Student: The target is an Mtc1 family protein, with this sequence: MAWTWRFEKSDGTEVPPAVEPEEFTTQGDAESWIGEVWKELLEGGVEQVHLFEDTTKIYGPMSLKADQG

The starting design is an 81-residue minibinder: SRREAERLARARPRAMRRIARERRVSPRVAERFAQTDRMVERMARLGDLEPQIVRNFARAAARVVGVSDREADRLLDEYAQ

Predicted complex (target, then binder):
Amino acid sequence: MAWTWRFEKSDGTEVPPAVEPEEFTTQGDAESWIGEVWKELLEGGVEQVHLFEDTTKIYGPMSLKADQG
Amino acid sequence: SRREAERLARARPRAMRRIARERRVSPRVAERFAQTDRMVERMARLGDLEPQIVRNFARAAARVVGVSDREADRLLDEYAQ
């Protein structure tokens, strides 16, 4: 089982992340990684992400942008 | 603030369990929600998440089962009181 992220602009256009993406063996490791690097991903142009287990989308889009008040 | 993110993270399991019951999600989906709940709470305690990001995790999970962002936010706020 490989847990991976897809990285997108808010309009759904896929973009390459500035942080080297990884494959994870668990959901928890994948989610911990996103929590560690989300600011760097955002600075590099990623605005939303989707989580996959192999080819099955588990959830997404999940925005990395903080809404303005 | 870190305190607000922790408060939302602690409320999230109750909000997600309510969504899971109302939408009659499978046990596999409910377990996925619970795994994310635990990770979000841990990372909020470590100061790694902002309040809006905690909300975004909940919104993304809710969308999987057809629950709107607004309703997800409302439930989260209800249980965070």

How does it sit on the target?

Tutor: Every structure and outcome here comes from prediction, not measurement. The binder's second helix lies along a target helix, with Gln35 against target Gln27, Thr36 and Met39 at Glu31, Arg42 at Ser32, and Met43 over Gly35. Binder Arg32 also reaches the target's strands. In the following loop, binder Asp48 makes a backbone hydrogen bond to target Trp38. The third helix sets Ile53 against target Trp38 and Leu64, and follows the target's strand and loop from Tyr59 to Ala66.

Student: What happens with R32E/D48W?

Tutor: This candidate ranks far worse than the start. Binder Arg32 had a salt bridge to target Glu53, a backbone hydrogen bond to Gln27 and contact with Ile58; now the binder cannot be placed reliably. Glutamate may repel Glu53, but its effect cannot be separated from that of the loop tryptophan.

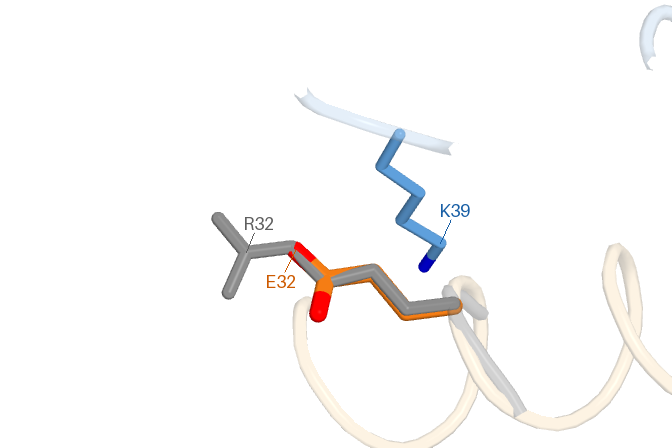
R32E is shown with target Lys39, the old binder overlaid on the new pose, with the old side chain gray, the new one orange and target residues blue. Only one of the repeated predictions is pictured each time, with dashes for its possible hydrogen bonds; the description keeps to bonds found in a majority of the models.

Student: And T36Y?

Tutor: The predicted effect is strongly negative. Binder Thr36 touches and hydrogen-bonds to target Glu31, whereas tyrosine leaves no dependable pose. The ring probably needs more room than the facing helices allow.

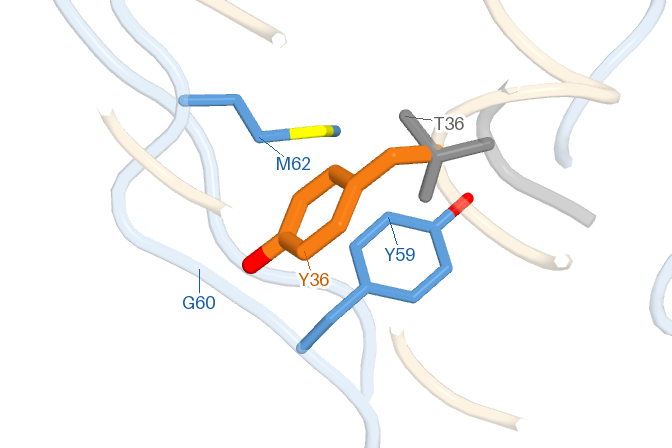
T36Y is shown with target Tyr59, Gly60 and Met62, the old binder overlaid on the new pose.

Student: What about I53A, in the third helix?

Tutor: It is expected to reduce affinity sharply. The binder's placement becomes uncertain, plausibly because alanine is too short to cover the nonpolar surface of target Trp38 and Leu64 as isoleucine does.

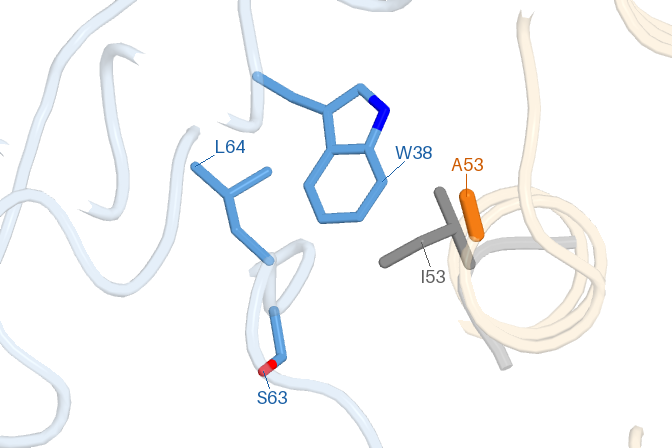
I53A appears with target Trp38, Ser63 and Leu64.

Student: How does F57Y/V64L fare?

Tutor: It ranks worse, so the start remains the running best. Binder Phe57 rested on target Met62, and binder Val64 on target Tyr59, but this candidate has no convincing pose. Either the added hydroxyl or the longer leucine could disturb that fit.

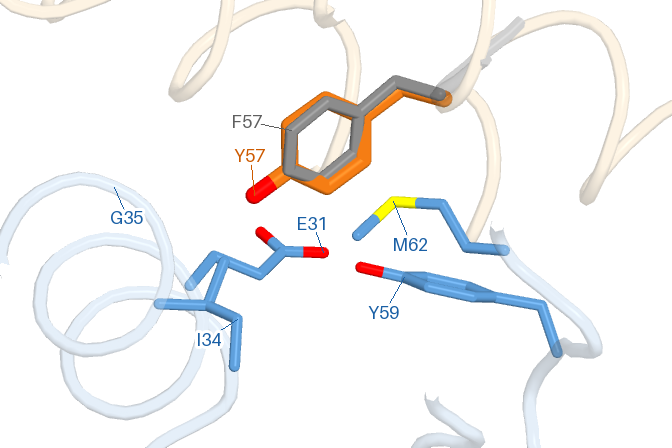
F57Y appears with target Glu31, Ile34, Gly35, Tyr59 and Met62.

Student: What does D48L do?

Tutor: The modelled interaction gets much stronger, and this becomes the running best. Binder residue 48 keeps the same backbone hydrogen bond to target Trp38, so the contacts do not explain the gain. Perhaps leucine avoids the cost of stripping water from a charged group near the acidic target helix.

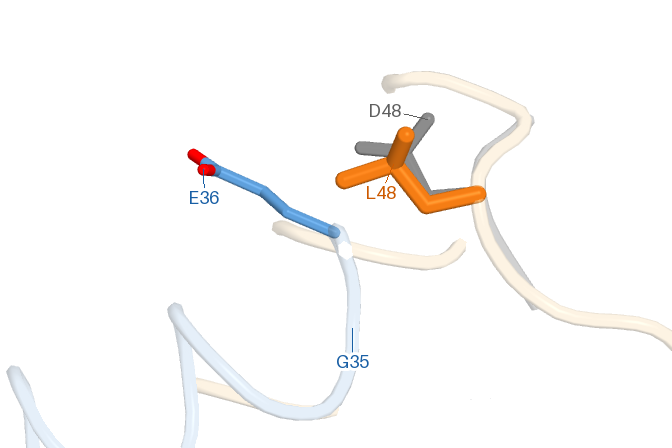
D48L is drawn with target Gly35 and Glu36.

Student: With Leu48 in place, what does I53A do?

Tutor: Again it ranks far worse. Without the isoleucine against target Trp38 and Leu64, no reliable pose emerges, suggesting that the edited loop cannot make up for that packing.

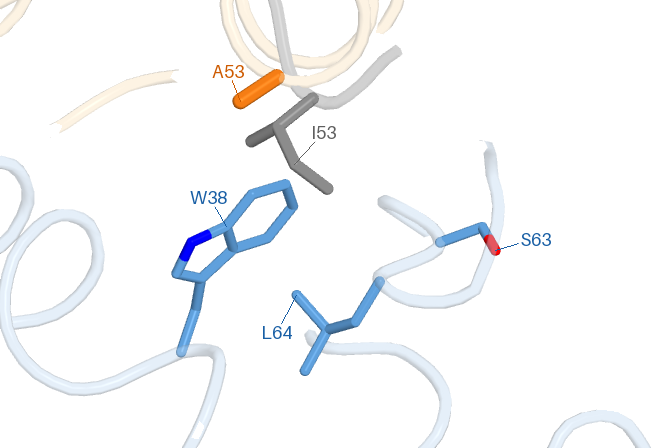
I53A is drawn with target Trp38, Ser63 and Leu64.

Student: And I53E at the same position?

Tutor: That is computed to be highly unfavorable, and the placement is again uncertain. Glutamate has more reach than alanine but brings a charge to target Trp38 and Leu64. Together, these results suggest the position needs nonpolar bulk.

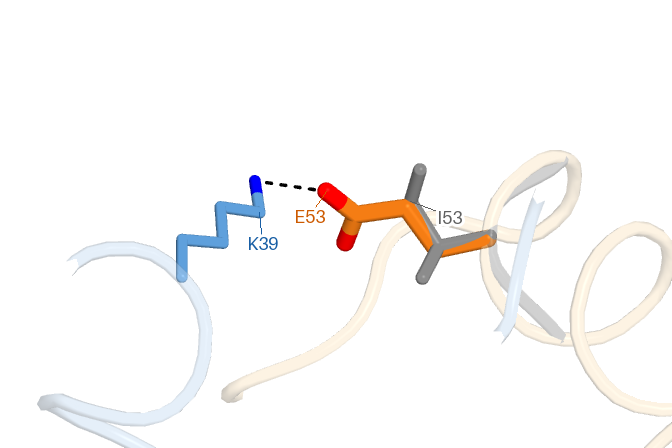
I53E is shown with target Lys39, the old binder overlaid on the new pose.

Student: How about A60M?

Tutor: The modelled interaction gets far weaker. In the running best, binder Ala60 nestles against target Tyr59 and Met62; with methionine, there is no trustworthy pose. A small side chain may be what lets the helix lie close.

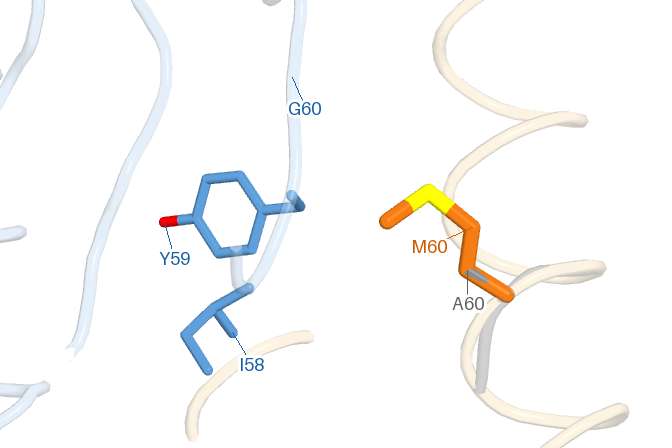
A60M is shown with target Ile58, Tyr59 and Gly60, the old binder overlaid on the new pose.

Student: What comes of Q35N, in the second helix?

Tutor: The ranking hardly moves, so binder Gln35 stays. The shorter amide still touches target Gln27 and adds a hydrogen bond to it. That bond may simply replace one with water, for little net gain.

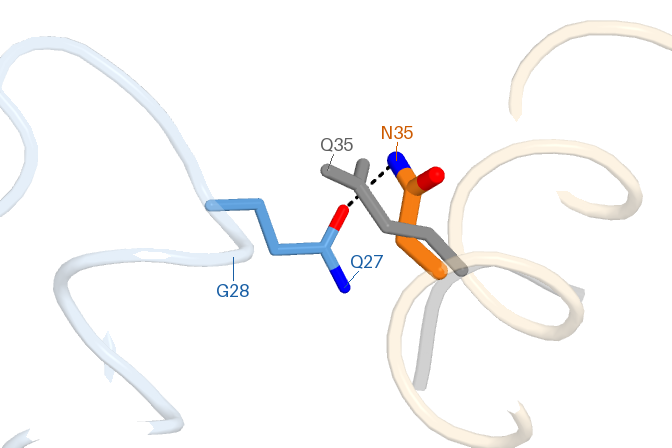
Q35N appears with target Gln27 and Gly28.

Student: And Q52M?

Tutor: The predicted effect is about neutral, and the edit is not kept. Methionine meets target Ala66 as glutamine does, while a salt bridge between binder Glu50 and target Lys39 disappears. The Ala66 contact seems to accept either side chain.

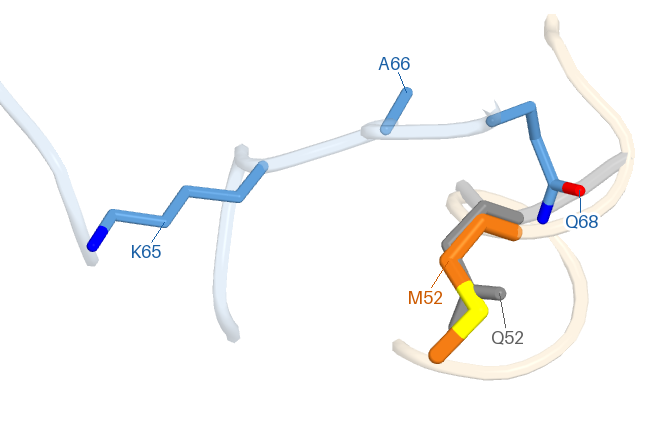
Q52M appears with target Lys65, Ala66 and Gln68.

Student: What about R32Q/A61Q?

Tutor: The pair is expected to enhance affinity, and it joins Leu48 in the running best. Binder Gln32 gives up the salt bridge to target Glu53, keeps the Ile58 contact and the backbone hydrogen bond to Gln27, and now also leans on Gln27. Binder Ala61 had no consistent contact, whereas Gln61 reaches target Tyr59, as binder Phe57 now does too. Fuller coverage of that tyrosine may help, but neither edit can be credited alone.

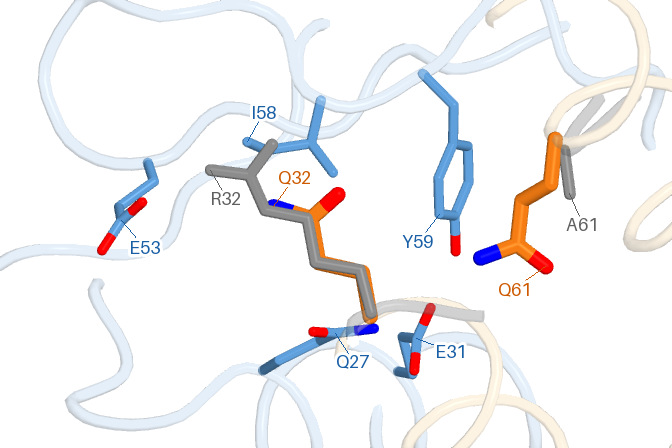
R32Q/A61Q is drawn with target Gln27, Glu31, Glu53, Ile58 and Tyr59.

Student: How does M39N compare with that?

Tutor: It ranks about level, so binder Met39 stays. Asparagine keeps the contact with target Glu31 and adds a hydrogen bond. Binder Met43 shifts from target Gly35 to Glu31, binder Leu48 picks up Gly35, and binder Gln32 stops leaning on target Gln27. These small exchanges may cancel.

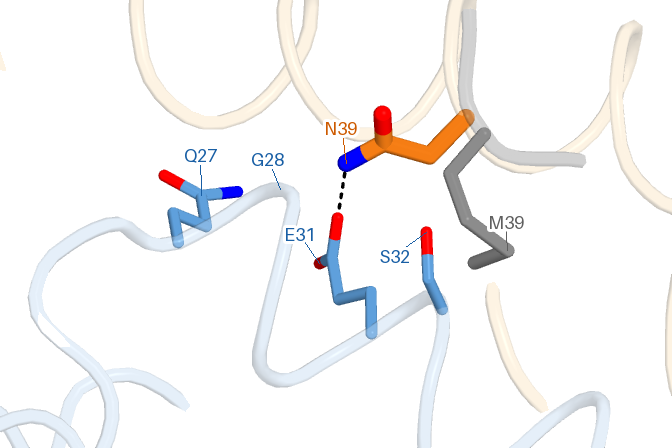
M39N is drawn with target Gln27, Gly28, Glu31 and Ser32.

Student: And Q32R/F57W?

Tutor: Predicted affinity is essentially unchanged, and neither edit carries forward. Binder Arg32 regains its salt bridge to target Glu53. The tryptophan keeps phenylalanine's contacts with target Tyr59 and Met62, adds Glu31 and Ile34, and hydrogen-bonds to Tyr59. Binder Leu48 gains target Gly35, while binder Met39 loses Glu31. Extra contacts need not improve a ranking.

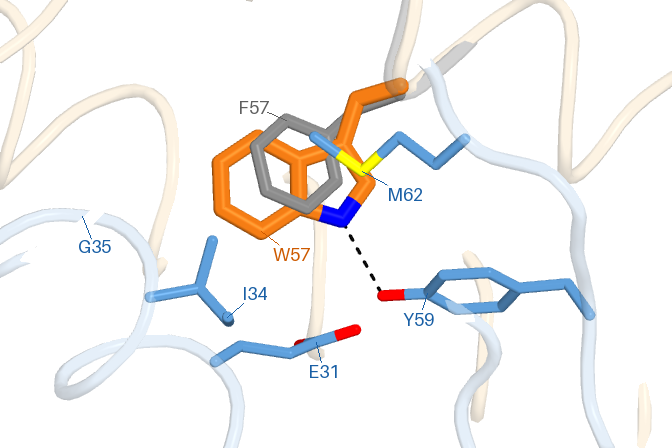
F57W appears with target Glu31, Ile34, Gly35, Tyr59 and Met62.

Student: What does R28H do?

Tutor: It is computed to be roughly neutral, so binder Arg28 remains. Arginine forms a salt bridge with target Glu53, which histidine only grazes. That bridge apparently contributes little.

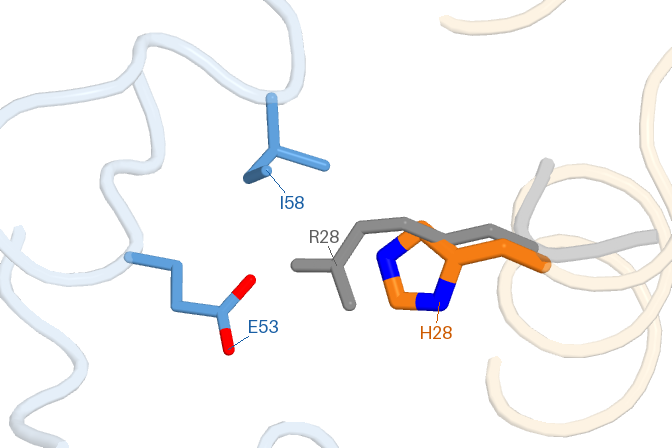
R28H appears with target Glu53 and Ile58.

Student: How about Q61F?

Tutor: This candidate ranks far worse. Phenylalanine retains glutamine's contact with target Tyr59 and adds Ile58, so the contacts do not account for the drop. A rigid ring may fit this spot less comfortably than a flexible, polar side chain.

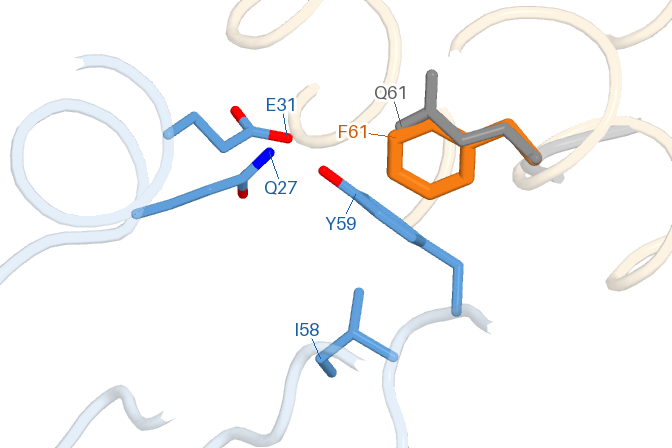
Q61F is shown with target Gln27, Glu31, Ile58 and Tyr59.

Student: What happens with T36K/M43K?

Tutor: The predicted effect is negative, and large. Binder Thr36 hydrogen-bonded to target Gln27 and Glu31, but Lys36 finds no lasting partner. Binder Lys43 keeps methionine's contact with target Ser32, loses Gly35 and forms a salt bridge to Glu36. Binder Arg28 and Gln32 lose their bonds to the target, although binder Leu49, Asn56 and Phe57 gain contacts. The second helix seems to shift, and either edit could be responsible.

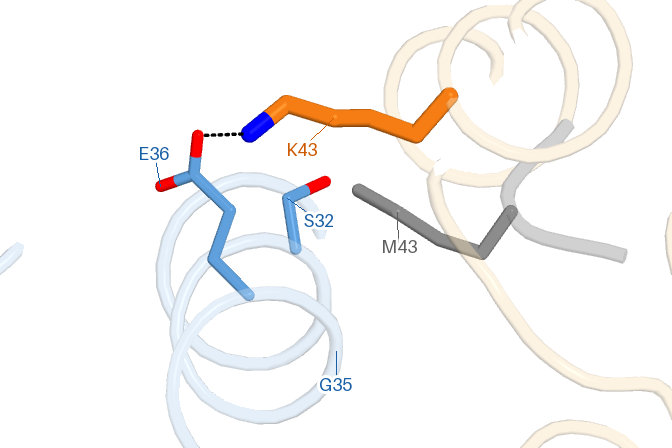
M43K is shown with target Ser32, Gly35 and Glu36.

Student: And T36R/M39H?

Tutor: The modelled interaction weakens greatly. Binder Thr36 and Met39 both rested on target Glu31, and their replacements leave the pose unresolved. Arginine might seem to suit a glutamate, but crowding at position 36 would fit this result and those with tyrosine and lysine. The histidine may contribute too.

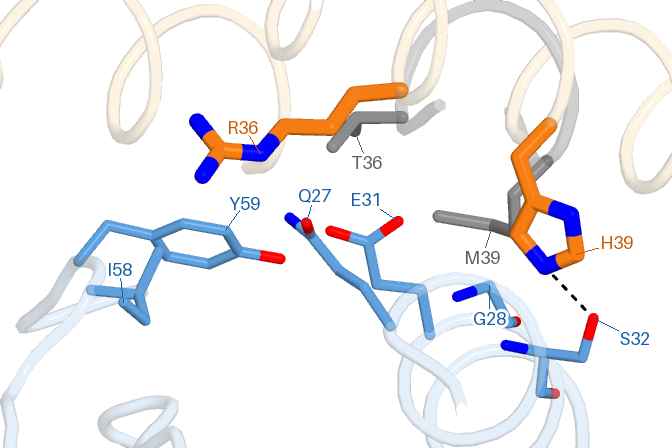
T36R/M39H is drawn with target Gln27, Gly28, Glu31, Ser32, Ile58 and Tyr59.

Student: What about N56Y?

Tutor: It ranks about the same and is not adopted. Binder Asn56 hydrogen-bonds to the backbone of target Ser63 and Lys65. Tyrosine keeps the Lys65 bond and still touches Ser63, while binder Gln52 loses target Ala66. There appears to be room for a ring beside this loop, but no advantage.

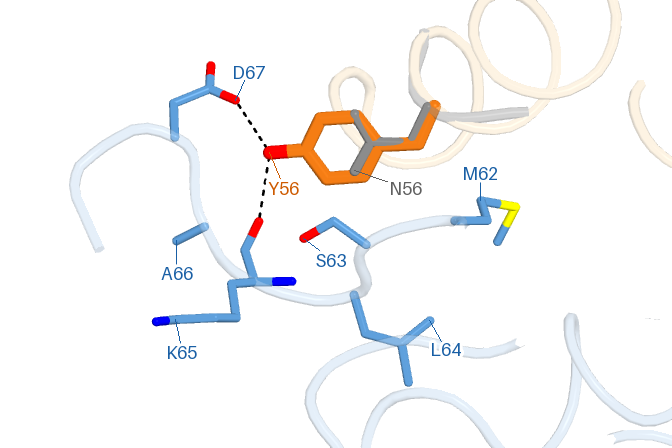
N56Y is drawn with target Met62 through Asp67.

Student: Which design ranks best overall?

Tutor: The one carrying R32Q/D48L/A61Q, which ranks far better than the start and has a confidently predicted interface: SRREAERLARARPRAMRRIARERRVSPRVAEQFAQTDRMVERMARLGLLEPQIVRNFARAQARVVGVSDREADRLLDEYAQ

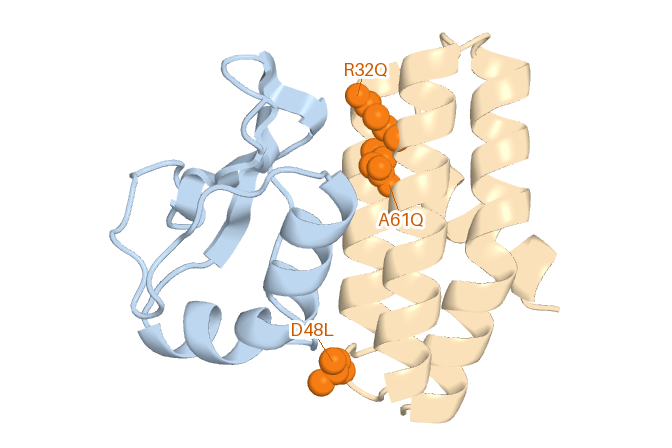
The whole final complex shows the target in pale blue and the binder in pale orange, with side chains that differ from the start as orange spheres.

Student: So what does this target want from a binder?

Tutor: The predictions favor two closely fitted helices, with leucine rather than aspartate at position 48 in the loop between them. They favor nonpolar Ile53 against target Trp38 and Leu64, compact, hydrogen-bonding Thr36 at target Gln27 and Glu31, and small Ala60 against target Tyr59 and Met62. Glutamines at binder positions 32 and 61 are favored as a pair, with binder Phe57 and Val64 also covering target Tyr59.

Binder positions 28, 35, 39, 52 and 56 each tolerate the single edit tried, and an added hydrogen bond or salt bridge does not guarantee a predicted gain. The predictions argue against shrinking or charging binder position 53, against large side chains at 36 and 60, and against phenylalanine at 61.